The target was a DUF982 domain-containing protein from Rhizobium.

Target sequence: MRSEARTPSLIHWSAPVHVRVGHGSSESIFGPEAAVEYLRYRWPARSNQHYLNAMRACTAAIDRSQSPDFARDAFIAACIEADMLA

Starting nanobody, numbered sequentially rather than by an antibody scheme: QVQLVESGGGLVQAGGSLRLSCAASGFTLDDYIDAWFRRAPGKEREFVAAIFGNSGATYYTDSVKGRFTISRDHAKNTVSLQMNSLRPEDTAVYYCARIDLGSSSSSSPFKTYWGQGTRVTVSA

Co-folded model of the target and the binder:
């Protein structure tokens, strides 16, 4: 049992972020809601500075208290730190 | 055509400072990141610092935060890494990278351009 993502209020970045865990296919993350799901369930290290910053920034963007562009930058930084930027 | 060239590496005593530079030429990118990575002997390459091309936002790995500063000189098309309070653990080959955030698609990863690296040795 799982709830569906809320629409049409989803926030989309002007360009997606492409990510990969290991040697699998890359995935496209189109906004902060998808980014939070990815950070929560797919991240290798959840205590690193940029992981925590990305969670904060993306969560704040979902709440409309932070810029989506700022959240995108924070998520990319987390991806770079974790070697997940595809 | 496109090129990244690092300079400024060398031997320095612990507690000292060093400034790395990365000269970029031939690029016509709209949305990109300039970054420094390093590879210590026997270890995998790790992220050090990044500066976003559009926003100018900077990010650092925990072990260098407060000691290293990444900056960009738009007029000279260079990215620099000022490294202060150096430790033996900072010994590595440092690589400049430019990540083209506009190059990716559902079938292609982001294109990353790499320099050849500059060696930094920090003696105890």
């Amino acid at each position: 049992m799982r709830s569906e993502a809320r629409t049409p209020s989803l926030i989309h970045w002007s360009a997606p972020v492409h990510v990969r865990v290991g040697h699998g296919s890359s995935e496209s993350i189109f906004g902060p809601e998808a980014a939070v799901e990815y950070l929560r369930y797919r991240w290798p290290a959840r205590s690193n500075q940029h992981y925590l910053n990305a969670m904060r920034a993306c969560t704040a963007a979902i709440d409309r208290s932070q810029s989506p562009d700022f959240a995108r930058d924070a998520f990319i930084a987390a991806c770079i730190e974790a070697d997940m930027l595809a | 055509q496109v090129q990244l060239v690092e300079s400024g590496g060398g031997l320095v005593q612990a507690g000292g400072s060093l400034r790395l530079s990365c000269a970029a030429s031939g690029f016509t990118l709209d949305d990109y990141i300039d970054a420094w990575f390093r590879r210590a002997p026997g270890k995998e390459r790790e992220f050090v610092a990044a500066i976003f091309g559009n926003s100018g936002a900077t990010y650092y790995t925990d072990s260098v935060k407060g000691r290293f500063t990444i900056s960009r000189d738009h007029a000279k098309n260079t990215v620099s890494l000022q490294m202060n309070s150096l430790r033996p653990e900072d010994t590595a080959v440092y690589y400049c990278a430019r990540i083209d955030l506009g190059s990716s698609s559902s079938s292609s990863p982001f294109k990353t351009y790499w320099g050849q690296g500059t060696r930094v040795t920090v003696s105890a």

All structures and outcomes were computed, not measured, with a model's rating of the interface standing in for binding.

Round 1 changed the binder's serine 55 to proline in CDR2, and the modelled interface deteriorated. Ser55 had hydrogen-bonded to Asp73 on a target helix, and the variant could not be placed reliably on the target. Proline has no hydrogen-bond donor and restricts the backbone, either of which could have hurt. The starting design remained the parent sequence.

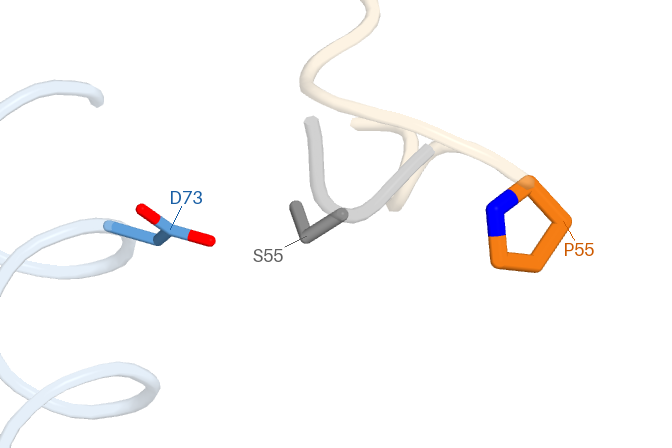
Serine 55 to proline, overlaid on the earlier pose near target Asp73, with the old side chain gray, the new one orange and target residues blue. Dashes in these pictures mark polar contacts in a single prediction; the discussion ignores those that don't recur across predictions.

Round 2, isoleucine 99 to leucine in CDR3, ranked about level with the parent sequence. Ile99 had rested against the target's Ile80 and Leu85, whereas leucine reached only Ile80. A similarly sized hydrophobic residue apparently served as well, but the mutation was not kept.

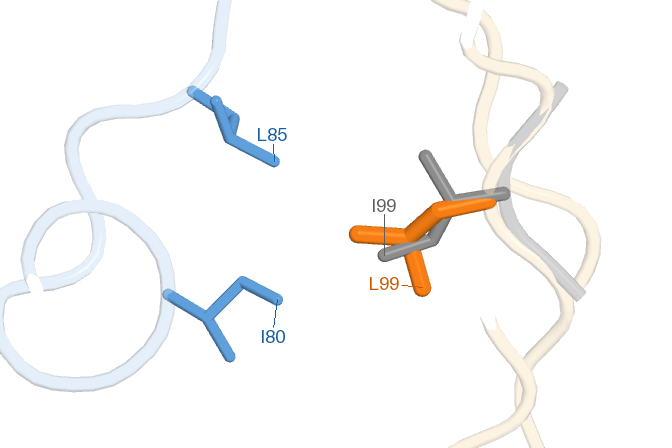
Isoleucine 99 to leucine, with target Ile80 and Leu85.

In round 3, serine 105 to aspartate left the ranking essentially unchanged. This CDR3 position only grazed the target's His18 with either residue, so the added charge probably had little to act on. Serine stayed.

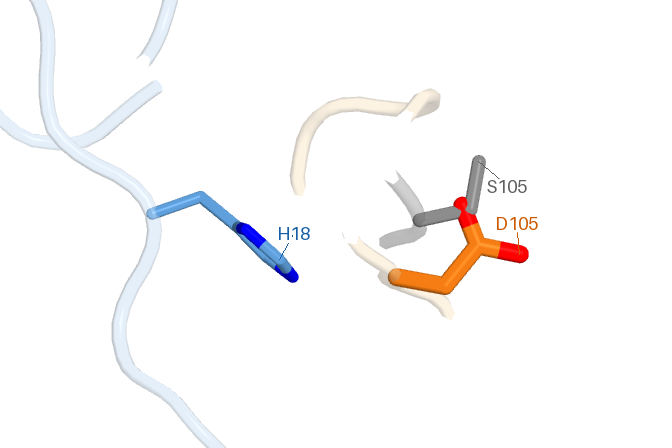
Serine 105 to aspartate beside target His18.

Round 4 paired phenylalanine 52 to tyrosine with phenylalanine 110 to methionine, and the result was inferior by the score. In CDR2, Phe52 had lain against target Asp73 and Ile76. In CDR3, Phe110 had covered target Val17, His18 and Leu85, with a backbone-to-backbone hydrogen bond to Ala86. The variant gave no trustworthy pose, and the blame could not be divided between the mutations.

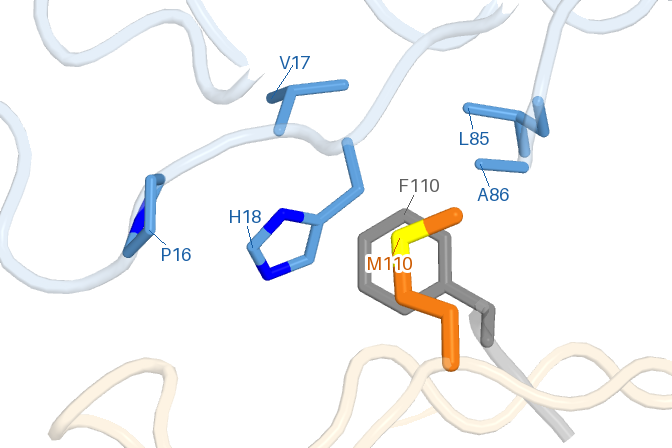
Phenylalanine 110 to methionine near target Val17, His18, Leu85 and Ala86.

Round 5 changed phenylalanine 110 to tyrosine, and the modelled interface improved. Tyr110 kept the backbone bond to the target's Ala86 and packed against His18, Leu85 and Ala86, though no longer Val17. It also hydrogen-bonded to the backbone of target His18. Adding a polar contact while retaining the ring plausibly explained the gain, and Tyr110 entered the parent sequence.

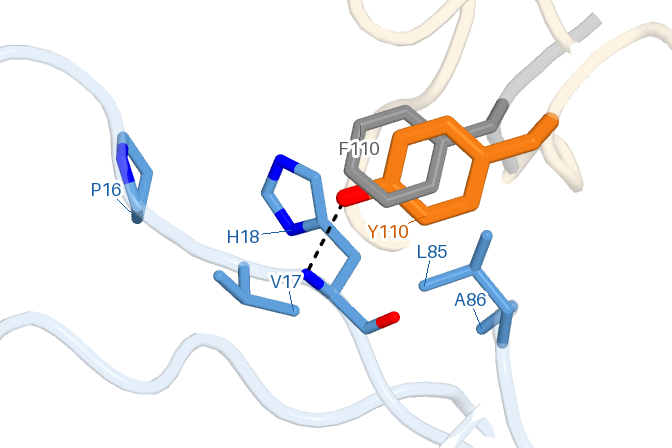
Phenylalanine 110 to tyrosine near target Val17, His18, Leu85 and Ala86.

With isoleucine 33 to valine in CDR1, round 6 ranked higher. Both residues sat against the target's Ile80, so the contacts did not explain the difference. Valine is also branched and hydrophobic but one carbon smaller, and it may have fitted more comfortably. Val33 was carried forward alongside Tyr110.

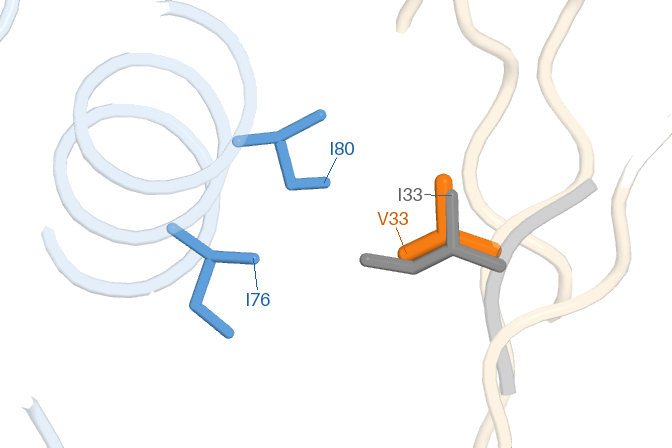
Isoleucine 33 to valine, with target Ile76 and Ile80.

Round 7 tried serine 105 to phenylalanine, and the modelled interface held steady. Serine had lightly brushed the target's His18 and Ser26, and the much larger ring merely brushed His18. Bulk seemed no more useful here than charge, and the parent sequence stood.

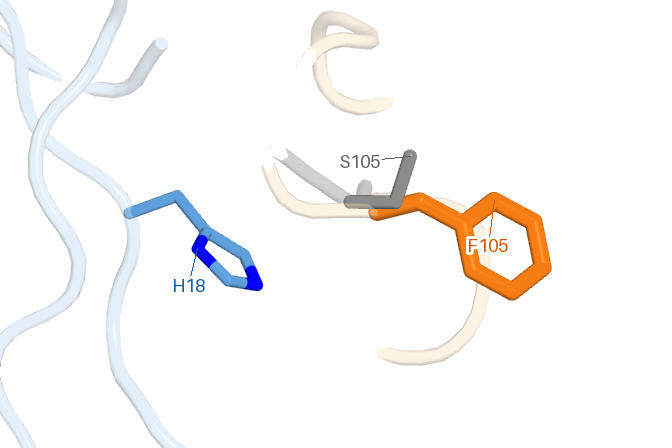
Serine 105 to phenylalanine beside target His18.

Round 8 combined alanine 57 to histidine in CDR2 with serine 108 to tyrosine in CDR3, and scored about the same as the parent sequence. Where Ala57 had scarcely reached target Asp73, histidine hydrogen-bonded to it and leaned on target Phe70. Binder position 108 stayed in marginal contact with target Ala86. The extra contacts brought no net benefit, and neither mutation was kept.

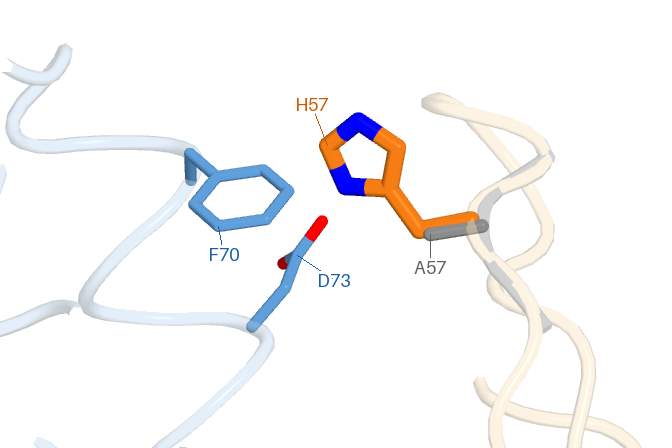
Alanine 57 to histidine, with target Phe70 and Asp73.

Round 9, aspartate 31 to tryptophan plus tyrosine 110 to serine, ranked lower. In CDR1, Asp31 had formed a salt bridge with target Arg72, while tryptophan only skimmed Arg72 and Ser14. Ser110 hydrogen-bonded to the target's Ala86 backbone but lacked tyrosine's packing and its bond to His18. Binder Ser104 also lost its packing against target His18, and binder Ser106 its bond to target Ser26. Either mutation could have been responsible.

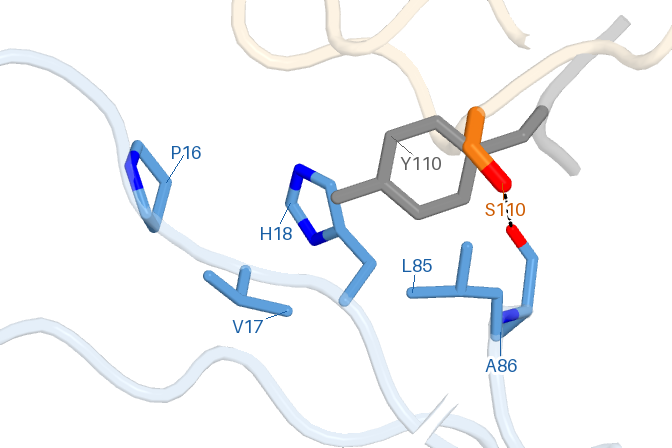
Tyrosine 110 to serine near target His18, Leu85 and Ala86.

In round 10, tyrosine 59 to asparagine came with tyrosine 110 to phenylalanine, and the modelled interface deteriorated sharply. Tyr59 in CDR2 had spanned target His50, Ala74 and Ala77 and hydrogen-bonded to the Ala74 backbone. The shorter asparagine lost Ala74 altogether. Phe110 regained target Val17 but gave up the bond to His18, and the binder's Ser104 and Ser106 contacts went again. Undoing round 5 probably cost something, but the share owed to Asn59 was not isolated.

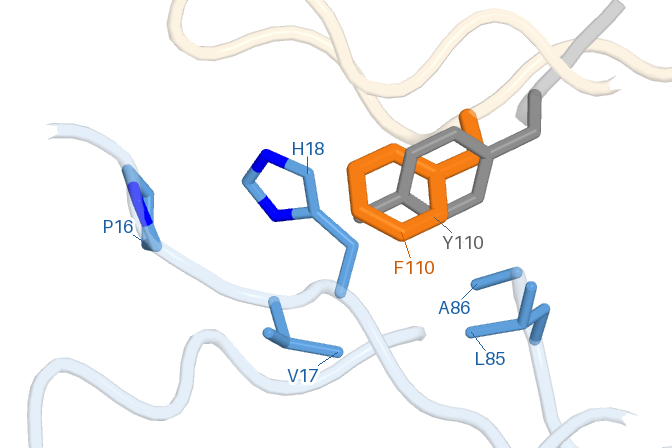
Tyrosine 110 to phenylalanine near target Val17, His18, Leu85 and Ala86.

Round 11 changed only aspartate 31 to asparagine, which was inferior by the score. The salt bridge to target Arg72 gave way to a glancing contact, and the binder's framework Phe37 came off target Ile80. Since asparagine is nearly the same shape as aspartate but neutral, the negative charge was likely what mattered. Its loss may also have contributed in round 9.

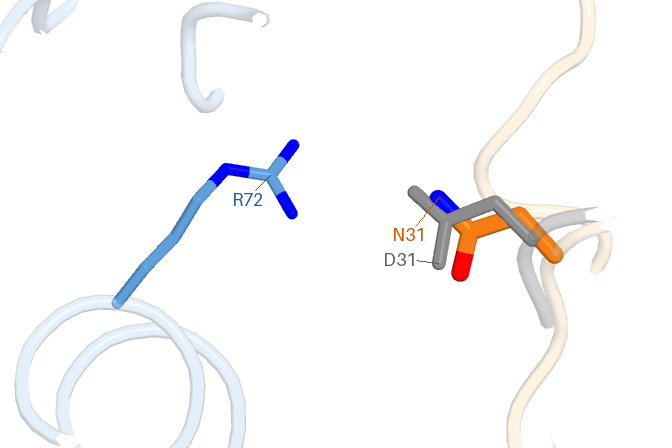
Aspartate 31 to asparagine beside target Arg72.

Serine 55 to asparagine, in round 12, ranked far lower. The parent's hydrogen bond to target Asp73 had no counterpart to inspect, because the model found no dependable binding arrangement. Asparagine can donate hydrogen bonds, so together with the proline result this suggested a need for serine's small size or particular geometry.

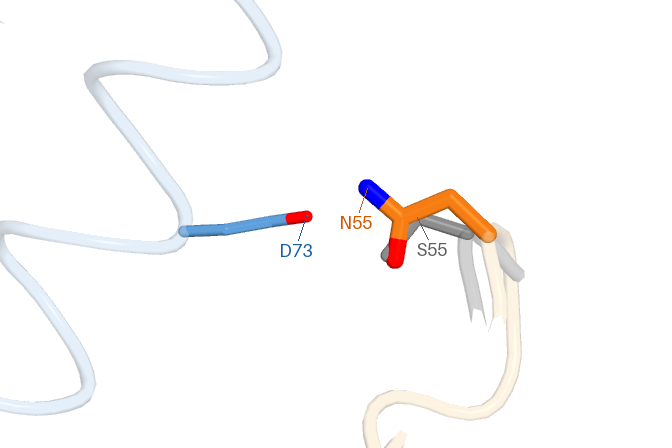
Serine 55 to asparagine, overlaid on the earlier pose near target Asp73.

Round 13 made tyrosine 59 to lysine and isoleucine 99 to alanine together, and the variant was far inferior by the score. Its placement was too uncertain to read contacts from. Lysine removed the ring that had covered target His50, Ala74 and Ala77, while alanine removed most of the side chain that had met target Ile80 and Leu85. Thinning both patches at once was presumably too much.

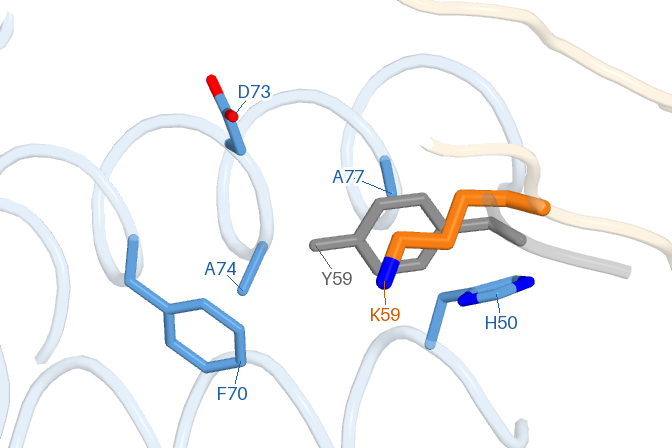
Tyrosine 59 to lysine, with target His50, Ala74 and Ala77.

Round 14 joined valine 33 to alanine with leucine 101 to tyrosine, and the modelled interface deteriorated greatly. Val33 had contacted target Ile80, and Leu101 in CDR3 had contacted Ile76, about one helical turn away. No convincing complex emerged. Alanine may have been too small, or tyrosine too bulky and polar for that hydrophobic surface, but the pair could not be separated.

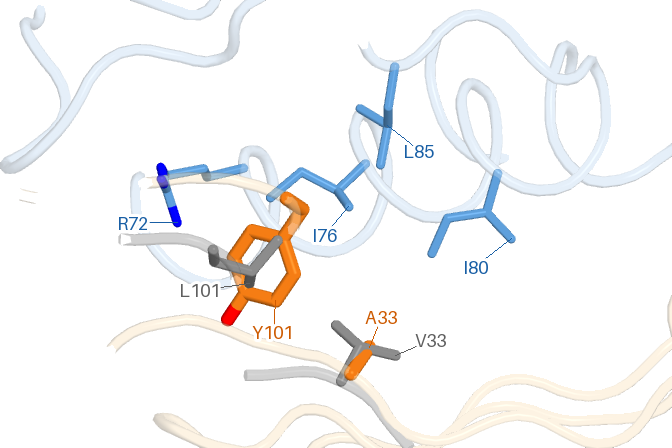
Leucine 101 to tyrosine and valine 33 to alanine, with target Arg72, Ile76, Ile80 and Leu85.

In round 15, serine 106 to asparagine made no appreciable difference to the ranking. This CDR3 residue traded a backbone hydrogen bond with target Ser26 for a hydrogen bond with target Ser28. It looked like an even exchange, and serine was retained.

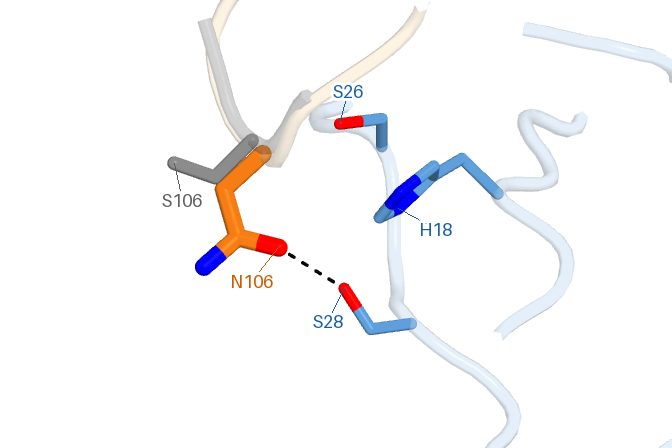
Serine 106 to asparagine, with target His18, Ser26 and Ser28.

Round 16, phenylalanine 52 to threonine with tyrosine 110 to arginine, ranked much lower. Phe52 had stretched across target Asp73, Ile76 and Ala77, but threonine reached only Asp73. Arg110 still packed against target His18, Leu85 and Ala86 and hydrogen-bonded to the His18 and Ala86 backbones. Binder Phe37 lost target Ile80. The contacts pointed toward poorer coverage of the helix, although a cost from arginine could not be excluded.

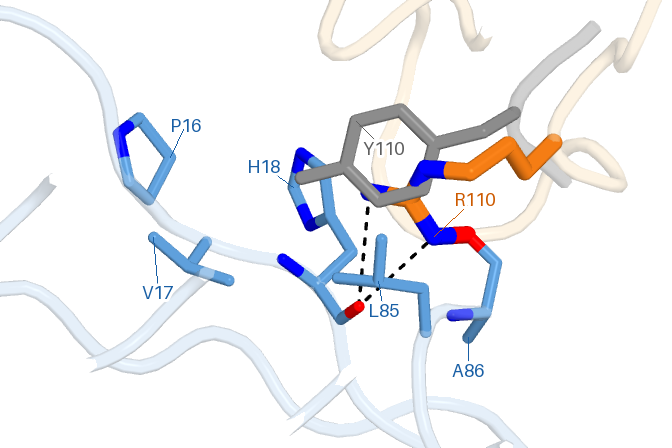
Tyrosine 110 to arginine near target His18, Leu85 and Ala86.

Round 17 tested phenylalanine 52 to asparagine alone, and it was far inferior by the score. The model could not settle on a pose. A small polar amide was probably a poor substitute for a ring lying over target Asp73, Ile76 and Ala77, and here no second mutation clouded the result.

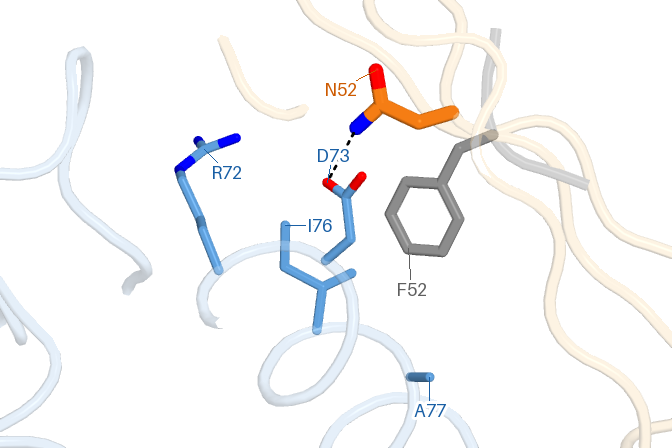
Phenylalanine 52 to asparagine, with target Arg72, Asp73, Ile76 and Ala77.

Round 18 combined proline 109 to tyrosine with tyrosine 110 to serine, and the modelled interface improved. In CDR3, Pro109 had made only faint contact with target Ala86. Tyr109 packed against target His18, Ser26 and Ala86 and hydrogen-bonded to Ser26, while Ser110 gave up the ring's contacts but bonded to the Ala86 backbone. Binder Ser104 shifted from target His18 to Ala15, and binder Ser106 lost its bond to Ser26.

Ser110 had also appeared in the lower-ranked round 9, but this time Asp31 was intact and a neighbouring tyrosine covered the target's His18. The aromatic role seemed to have moved along the loop by one residue, although Tyr109 was never tested alone. Both mutations joined the parent sequence.

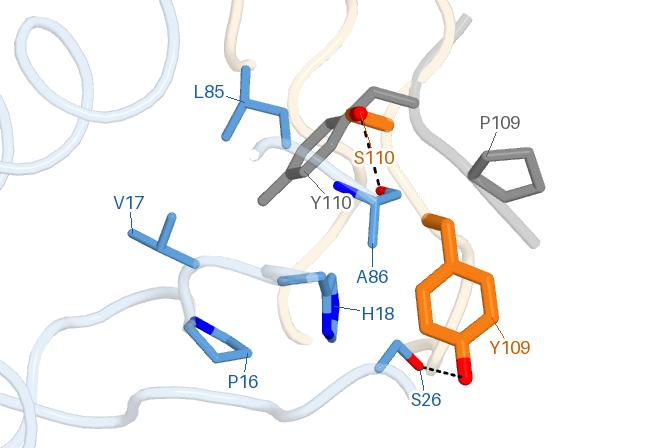
Proline 109 to tyrosine and tyrosine 110 to serine, with target His18, Ser26, Leu85 and Ala86.

Round 19 paired phenylalanine 52 to leucine with leucine 101 to tryptophan and ranked far lower. Leu52 held target Asp73 and Ile76 but lost Ala77, while Trp101 kept target Ile76 and added Val17 and Leu85. Binder Arg45 gained a salt bridge to target Asp83, and binder Ile99 regained Leu85. However, binder Tyr59 lost its packing and hydrogen bond with target Ala74, and binder Ser104 left Ala15. The new contacts apparently could not offset a poorer fit along the helix, whichever mutation caused it.

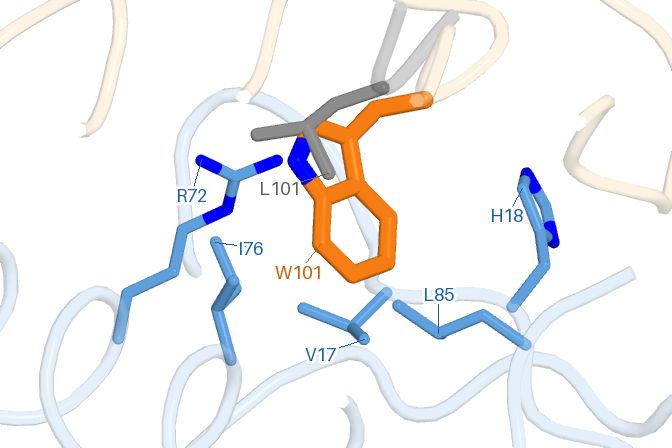
Leucine 101 to tryptophan, with target Val17, Ile76 and Leu85.

The best design overall came from round 18 and ranked far higher than the start. It differed from it by isoleucine 33 to valine, proline 109 to tyrosine and phenylalanine 110 to serine.

Final sequence: QVQLVESGGGLVQAGGSLRLSCAASGFTLDDYVDAWFRRAPGKEREFVAAIFGNSGATYYTDSVKGRFTISRDHAKNTVSLQMNSLRPEDTAVYYCARIDLGSSSSSSYSKTYWGQGTRVTVSA

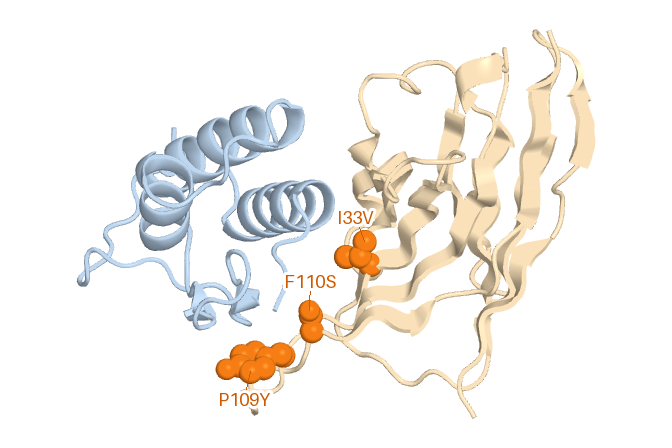
The whole final complex, with the target pale blue, the binder pale orange and side chains that differ from the start as orange spheres.

Taken together, the predictions favored a binder that closely covered the target's helical surface from Arg72 to Glu81. That meant aromatic rings at binder positions 52 and 59, with the clearest evidence for Phe52, and medium-sized aliphatic residues at 33, 99 and 101 facing target Ile76 and Ile80. Framework Phe37 and Phe47 also met Ile80 but were never varied. Around that core, the model preferred a negative charge at binder position 31 for target Arg72 and a serine at 55 for target Asp73. In CDR3, it favored a tyrosine able both to pack and to hydrogen-bond near target His18 and Ala86, best supplied as Tyr109 with Ser110 holding the Ala86 backbone.

The predictions argued against neutralizing the binder's Asp31 or replacing its Ser55 or Phe52. Losing Tyr59, placing alanine at 33 or 99, and putting a large aromatic at 101 also looked unfavorable, though these were seen only in paired mutations. The substitutions tried at binder positions 57, 105, 106 and 108 offered no predicted advantage.